# A nanobody against a Microvirus nonstructural protein

The target is a nonstructural protein from Microvirus sp.

Target sequence: MLKDMFTVFDAAAKTFCIPFFSENISTAMRAFQYAANDPQSEISKYPADYTLFHFGTFDHSTCEITTITPAALANALTLVIKPEVNTDV

Starting nanobody, numbered sequentially along the chain: QVQLVESGGGLVQTGDSLRLSCAASGRTSSIAEMGWFRQAPGKERELVAAIIWSTGTTYYADFAKGRFTISRDNAKNMLYLRMSSLKPEDTAVYYCAALVVDTDDGEREVKWYWGQGTQVTVSS

Predicted structure:
């Protein structure tokens, strides 16, 4: 079985963050969107600076890593969700 | 390095439909995401809809769900927004935006480019 490998690019620092694994692109996107909407995260404070990238896979059966040219999946600016009711703190 | 030109705005009535177009030119092979944002007078610019260029995955603001459809034509580097059931609250300047990723030679630059905007006015 393959796990996908992701990282986040920080445009202000011009660096890729420490990479992480996810089951697939959808689960990585969900985690990234959650971070973009967490008011304590740097991503939520400067969402235009953070871009999620997919750059490879890890094979659980063989321990092989296969890389690709890093592909941008989404910038956090387009993932910020405005609440329908602004009652939470 | 990327230029975005919006068109299709105008004055329409409540309930009408309208299609916005955005032509991308320049270094379009580096576009990773495109979207529409809008800004009404006295309000902050807000996301309307976005599309991931590689996958076609779309995102919509809550007010746009069910009424607006983002689409693209990769061969022509065109982005579209079909707006239906328009309301006076939809009156705004609509901006096309493109996320450009420059991955050449370790010079990593990821930046949004913006069009000049097109006015949409919905009368009651």
């Amino acid at each position: 079985m393959l796990k996908d490998m992701f990282t986040v690019f920080d445009a202000a620092a011009k660096t890729f963050c420490i990479p992480f694994f996810s089951e697939n692109i959808s689960t990585a996107m969900r985690a990234f969107q959650y971070a973009a909407n967490d008011p304590q995260s740097e991503i939520s404070k400067y969402p235009a600076d953070y871009t999620l990238f997919h750059f490879g896979t890890f094979d659980h059966s063989t321990c092989e890593i296969t890389t690709i040219t890093p592909a941008a999946l989404a910038n956090a600016l387009t993932l910020v969700i405005k609440p329908e009711v602004n009652t939470d703190v | 390095q990327v230029q975005l030109v919006e068109s299709g705005g105008g004055l329409v009535q409540t309930g009408d439909s309208l299609r916005l177009s955005c032509a991308a030119s320049g270094r379009t092979s580096s576009i990773a995401e495109m979207g529409w944002f809008r800004q009404a007078p006295g309000k902050e610019r807000e996301l309307v809809a976005a599309i991931i260029w590689s996958t076609g995955t779309t995102y919509y603001a809550d007010f746009a769900k069910g009424r607006f459809t983002i689409s693209r034509d990769n061969a022509k580097n065109m982005l579209y927004l079909r707006m239906s059931s328009l309301k006076p609250e939809d009156t705004a300047v609509y901006y096309c935006a493109a996320l450009v990723v420059d991955t050449d030679d370790g010079e990593r630059e990821v930046k949004w480019y913006w069009g000049q905007g097109t006015q949409v006015t919905v009368s009651s």

All structures and binding effects here are computed predictions, not measurements.

## The loops around target Asn75 and Thr78

Round 1 makes the substitution L99N in the binder's CDR3, where leucine rests against target Asn75. The variant is predicted to bind worse than the starting design. Asparagine keeps that contact, but binder Val110 loses target Thr51 and Phe53 while Val101 and Thr103 find new contacts, suggesting an unhelpful shift of the loop.

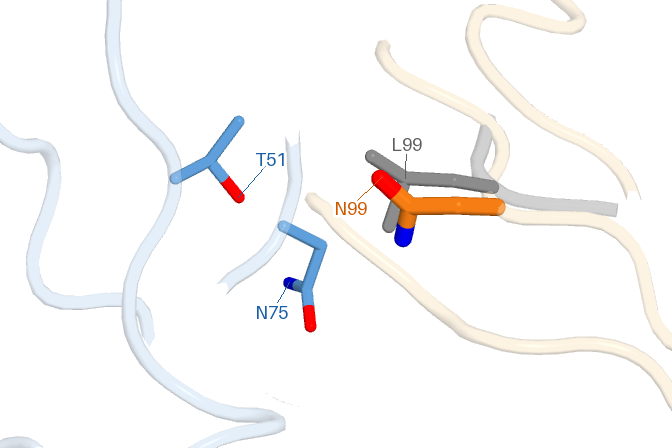
L99N near target Thr51 and Asn75, with the old side chain gray, the new one orange and target residues blue. Each close-up shows one of several predicted models, with close polar atoms joined by dashes; the text goes by what most predictions agree on, which may be fewer bonds.

Round 2 pairs A50D and Y59F in CDR2, where Ala50 touches target Thr78 and Tyr59 lies on target Met29 and Leu79. The pair yields a binder predicted to grip less firmly than the starting design. Asp50 still meets Thr78, but Phe59 leaves Leu79 and only grazes Met29. Burying a carboxylate may be costly, although either substitution could be responsible.

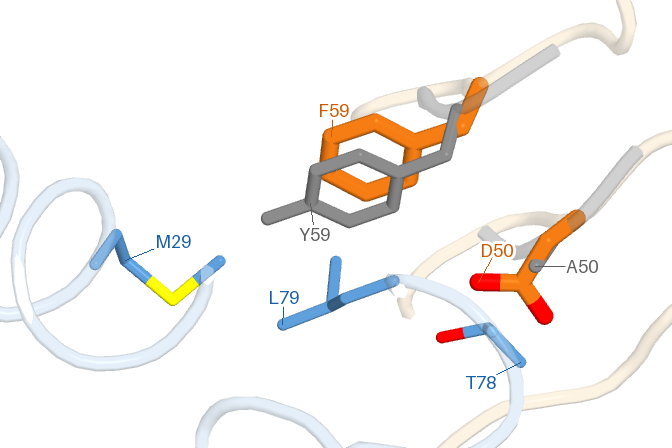
A50D and Y59F with target Met29, Thr78 and Leu79.

Round 3 combines Y59H, L99I and R108S. Binder Tyr59 covers target Met29 and Leu79, Leu99 meets target Asn75, and Arg108 lies against target Phe9 and Phe16. The predicted effect on binding is strongly detrimental. No reliable arrangement of the complex emerges, perhaps because the substitutions remove too much nonpolar surface.

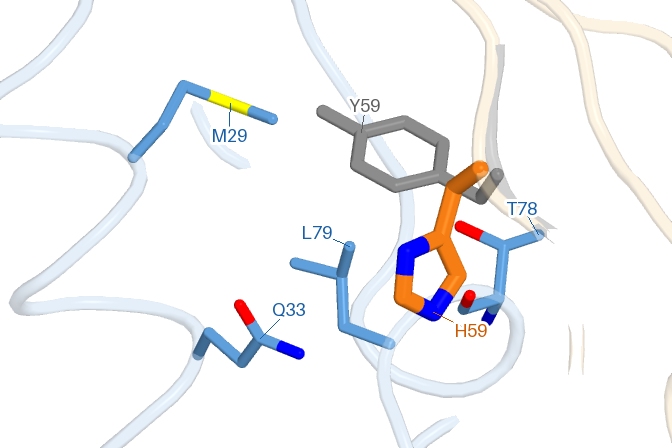
Y59H with target Met29, Gln33, Thr78 and Leu79.

In round 4, consider W112M, which replaces a CDR3 tryptophan that touches target Ala48, Asn75, Leu77 and Thr78 and hydrogen-bonds to Asn75. Predicted binding worsens greatly, and the binder's placement becomes uncertain. In this setting, the broad ring probably supplies support that a slender methionine cannot.

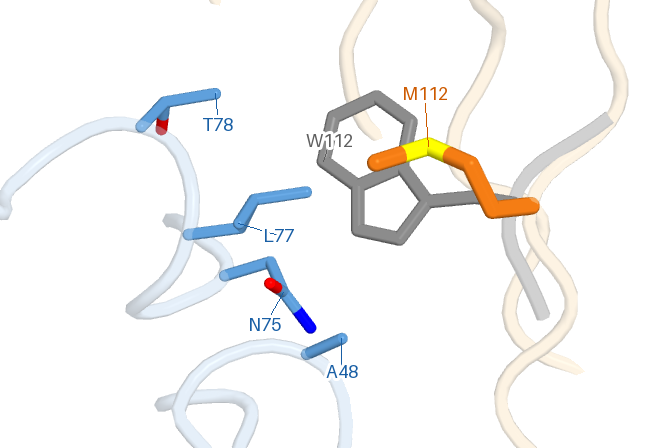
W112M, laid onto the earlier design's pose, with target Ala48, Asn75, Leu77 and Thr78.

Round 5 introduces L99F and V101T, at CDR3 positions touching target Asn75 and Phe53 respectively. Computationally, the variant compares very unfavorably with the starting design and has no dependable binding geometry. The ring might crowd Asn75, or the threonine hydroxyl might suit Phe53 poorly.

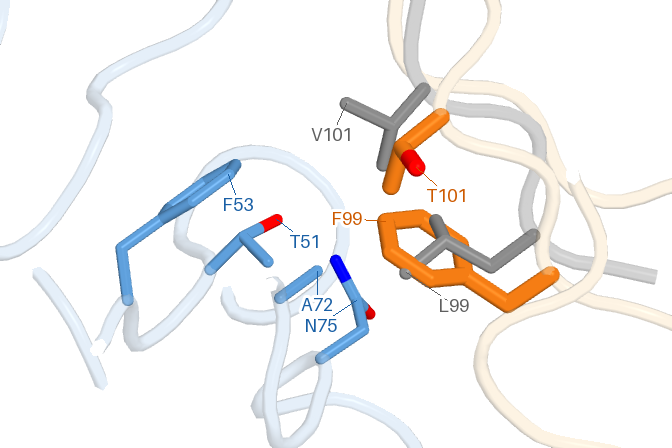
L99F and V101T with target Thr51, Phe53, Ala72 and Asn75.

Round 6 tries R108H and V110N in CDR3. Arg108 contacts target Phe9 and Phe16, and Val110 contacts target Phe9, Thr51 and Phe53. Relative to the starting design, the pair makes a poorer predicted binder, with an unsettled position on the target. A polar amide is plausibly a poor replacement for valine among aromatic rings.

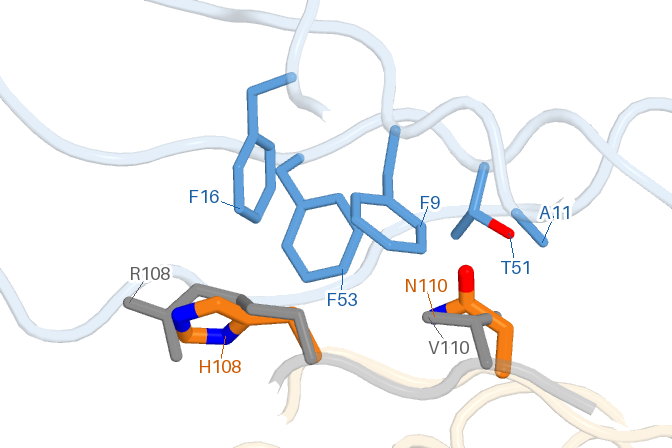
R108H and V110N with target Phe9, Ala11, Phe16, Thr51 and Phe53.

Round 7 joins E33D with L99T. In CDR1, Glu33 hydrogen-bonds to target Thr78 and the backbone of target Asn75, while Leu99 leans on Asn75. This variant is predicted to bind far worse, so the starting design remains the best so far. The new contacts cannot be established, but aspartate, one carbon shorter, may fail to reach glutamate's partners.

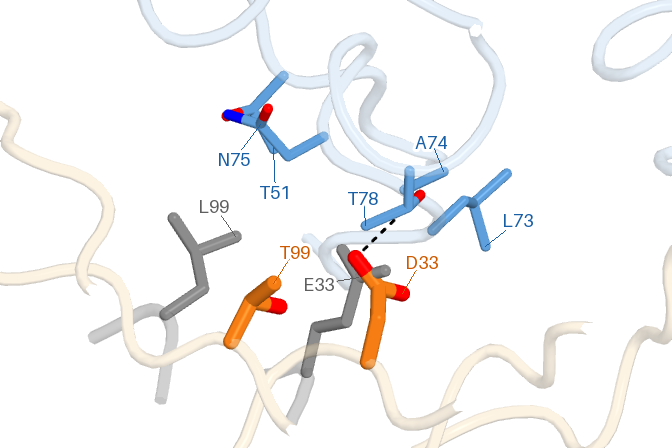
E33D and L99T with target Thr51, Leu73, Ala74, Asn75 and Thr78.

## The aromatic patch and nearby surfaces

Round 8 makes A32S and R108Y. Binder Ala32 only brushes target Ala72, and Arg108 rests on target Phe9 and Phe16. The pair yields a binder predicted to grip more firmly, and both substitutions are carried forward. Ser32 remains marginal, whereas Tyr108 keeps both phenylalanines and adds target Phe53 and Pro70. Binder Tyr59 slips off target Met29. Wider aromatic packing is the likely benefit, though the tyrosine is not tested alone.

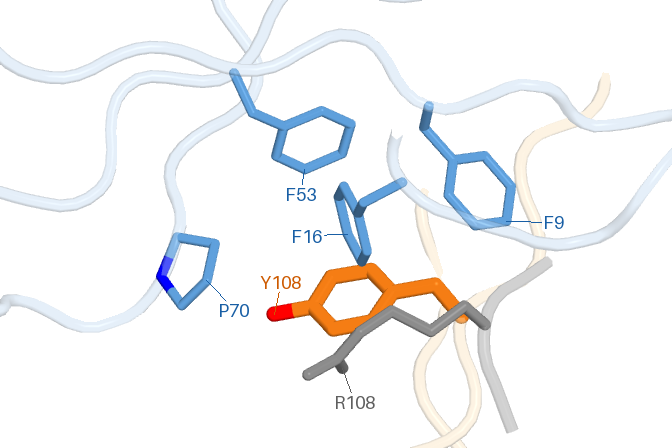
R108Y with target Phe9, Phe16, Phe53 and Pro70.

Round 9 combines L99H, E107D and Y108L in CDR3. Leu99 touches target Asn75, Glu107 has no lasting contact, and Tyr108 spans target Phe9, Phe16, Phe53 and Pro70. The computed effect is detrimental against the best design so far. His99 hydrogen-bonds to target Thr51 and Asn75, and Asp107 stays unengaged, but Leu108 reaches only Phe9 and Phe16, and binder Val110 also loses Phe53. The lost packing may outweigh the new bonds.

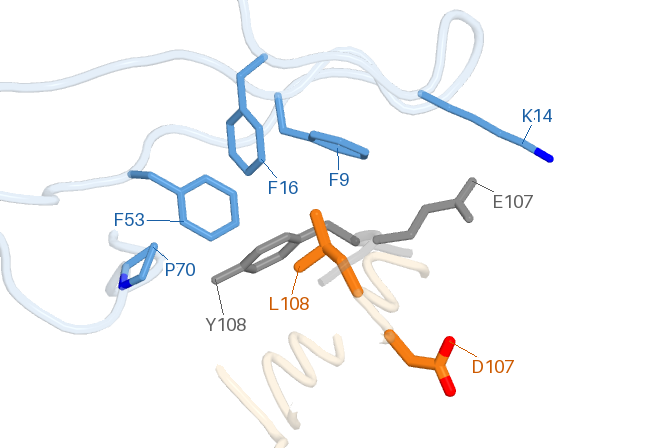
Y108L and E107D with target Phe9, Lys14, Phe16, Phe53 and Pro70.

In round 10, consider L99R, again replacing the leucine beside target Asn75. Predicted binding worsens sharply. Arginine touches target Thr51 and Asn75 and hydrogen-bonds to the backbone of target Leu73, so the contacts alone do not explain the result. Confining a long, charged side chain here may cost more than it returns.

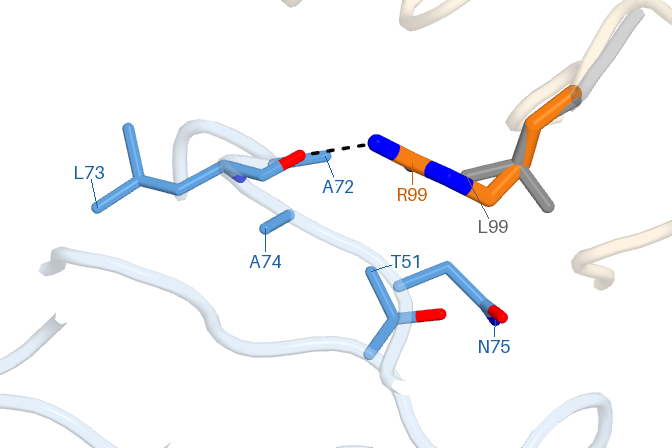
L99R with target Thr51, Ala72, Leu73, Ala74 and Asn75.

Round 11 makes Y59L in CDR2, where tyrosine now touches only target Leu79. Computationally, the variant compares favorably with the best design so far and replaces it. Leucine keeps the same partner, so no added contact explains the gain. A compact aliphatic side chain may simply fit Leu79 better than a ring.

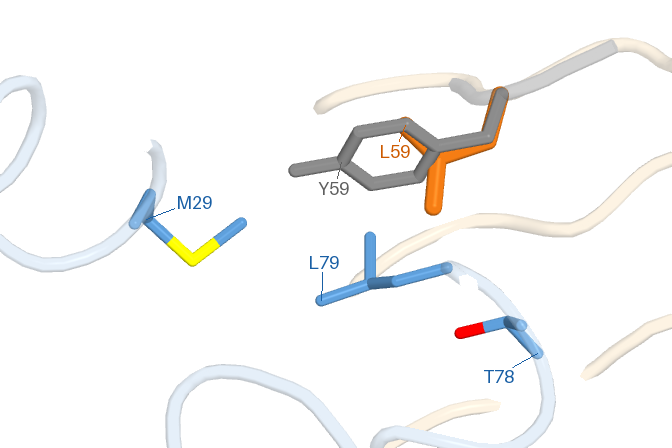
Y59L with target Met29, Thr78 and Leu79.

Round 12 pairs Y108K with W112F. Binder Tyr108 covers target Phe9, Phe16, Phe53 and Pro70, while Trp112 spans target Ala48, Asn75, Leu77 and Thr78. Relative to the best design so far, the pair makes a much poorer predicted binder that cannot be placed reliably. Lysine lacks an aromatic face and phenylalanine cannot donate tryptophan's hydrogen bond to Asn75; either loss could contribute.

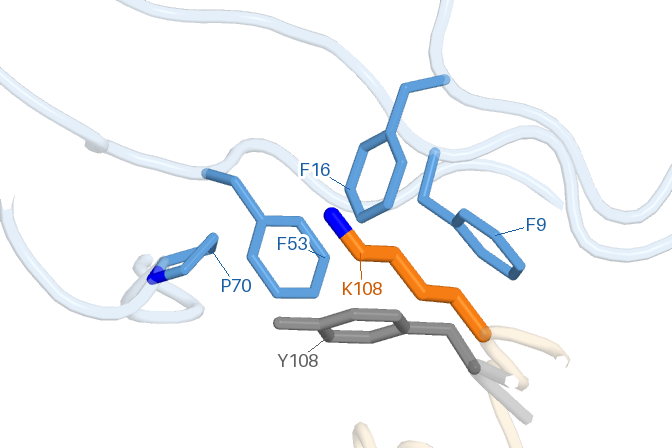
Y108K, laid onto the earlier design's pose, with target Phe9, Phe16, Phe53 and Pro70.

## The CDR2 tip and the flanks of CDR3

Round 13 brings together T55I, T57S and L99N. Neither CDR2 threonine holds a persistent contact, and Leu99 rests on target Asn75. The variant is predicted to bind better, and all three substitutions are kept. Ile55 reaches target Ile25 and Leu73, Ser57 stays free, and Asn99 retains Asn75. Binder Ser54 gains a hydrogen bond to the backbone of target Ala72, and binder Glu109 forms a salt bridge with target Lys14. Since L99N alone fared worse in round 1, the new hydrophobic contact is a plausible, though unisolated, source of the gain.

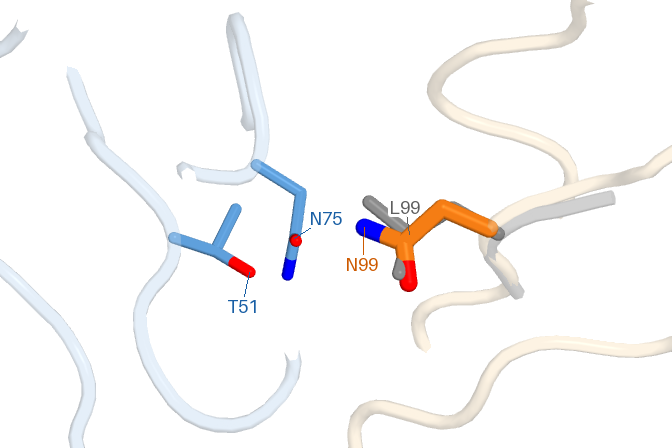
L99N with target Thr51 and Asn75.

Round 14 tries S32W, N99Q and V101M. Binder Ser32 skims target Ala72 and Leu73, Asn99 meets target Asn75, and Val101 meets target Phe53. The set yields a binder predicted to grip far less firmly than the best design so far, with no trustworthy docked structure. All three side chains grow, so crowding is a reasonable guess.

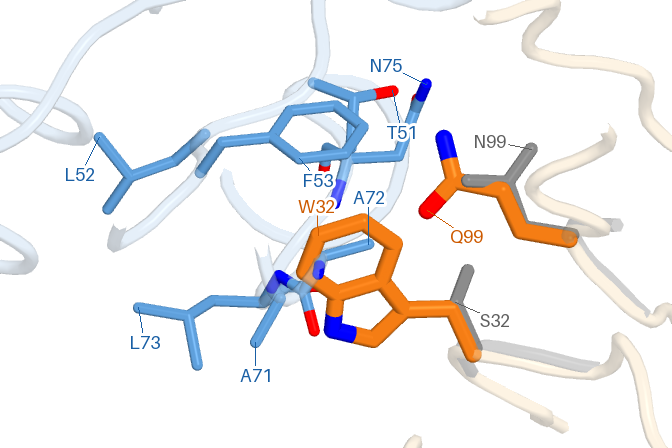
S32W and N99Q, laid onto the earlier design's pose, with target Thr51, Phe53, Ala72, Leu73 and Asn75.

Round 15 combines A50P, I55L and V110I. Binder Ala50 touches target Thr78, Ile55 touches target Ile25 and Leu73, and Val110 touches target Phe9. The predicted effect is strongly detrimental. Pro50 keeps Thr78 and Ile110 adds target Thr51 and Phe53, but Leu55 loses Leu73, binder Phe37 loses Thr78, and the Ser54 hydrogen bond disappears. Proline may distort the strand supporting CDR2, though the causes cannot be separated.

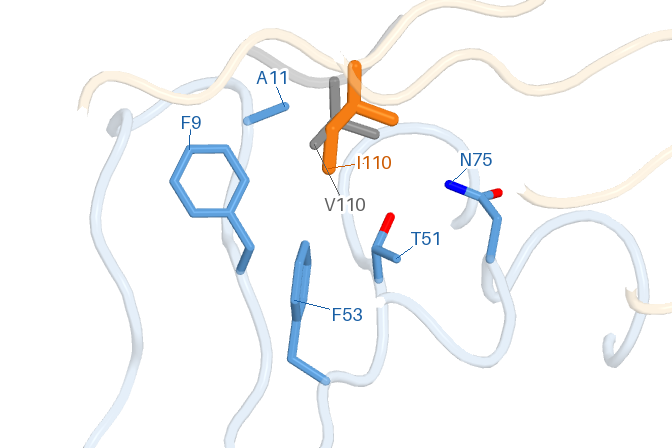
V110I with target Phe9, Ala11, Thr51, Phe53 and Asn75.

In round 16, consider W53V, D102I and W112M. Binder Trp53 and Asp102 make no stable contact, while Trp112 touches target Ala48, Asn75, Leu77 and Thr78 and hydrogen-bonds to Asn75. Predicted binding improves on the best design so far, and all three are kept. Val53 and Ile102 remain unengaged, Met112 touches only Asn75, and binder Asn99 now hydrogen-bonds to Asn75. The contacts do not fully explain the gain, but Asn99 may take over tryptophan's polar role, an option the Leu99 design of round 4 lacked.

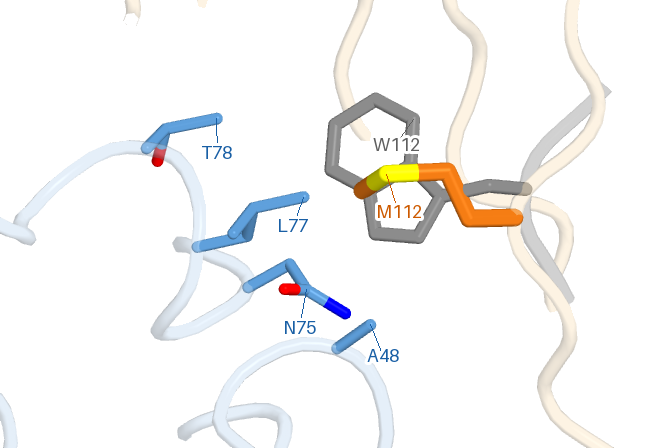
W112M with target Ala48, Asn75, Leu77 and Thr78.

## What this target wants

The round 16 design is the best overall, with a confidently modelled interface and far better predicted binding than the start. It carries A32S, W53V, T55I, T57S, Y59L, L99N, D102I, R108Y and W112M.

Final sequence: QVQLVESGGGLVQTGDSLRLSCAASGRTSSISEMGWFRQAPGKERELVAAIIVSIGSTLYADFAKGRFTISRDNAKNMLYLRMSSLKPEDTAVYYCAANVVITDDGEYEVKMYWGQGTQVTVSS

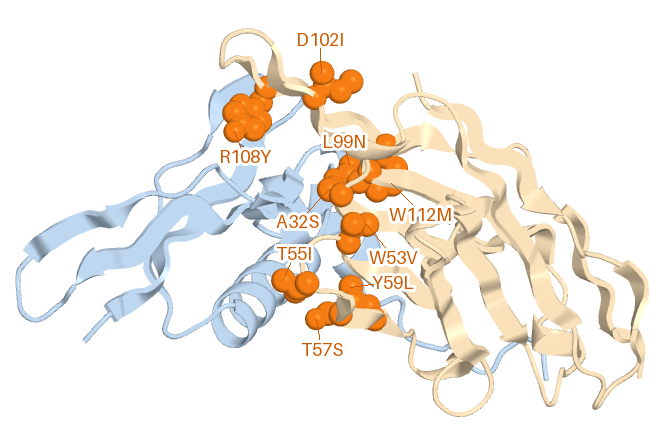
The final complex, with the target pale blue, the binder pale orange and side chains that differ from the start as orange spheres.

The predictions favor an aromatic side chain at binder position 108 across target Phe9, Phe16, Phe53 and Pro70, supported by valines at 101 and 110. In CDR2 they favor aliphatic side chains: Ile55 on target Ile25 and Leu73, and Leu59 on target Leu79. Binder Phe37, Leu47, Ala50 and Trp114 enclose target Leu77 and Thr78.

The favored polar contacts center on target Asn75. Binder Glu33 bonds to its backbone and to target Thr78, and Asn99 bonds to Asn75 and target Thr51. Binder Ser54 holds the backbone of target Ala72, while binder Glu44 and Glu109 pair with target Lys82 and Lys14 respectively.

The predictions disfavor arginine at 99 and, less certainly because the substitutions came in groups, other large residues there, a shorter acid at 33, aspartate or proline at 50, and loss of tyrosine at 108. Asn99 and Met112 each fare worse alone in the starting design, so they are favored only in the company of the other substitutions.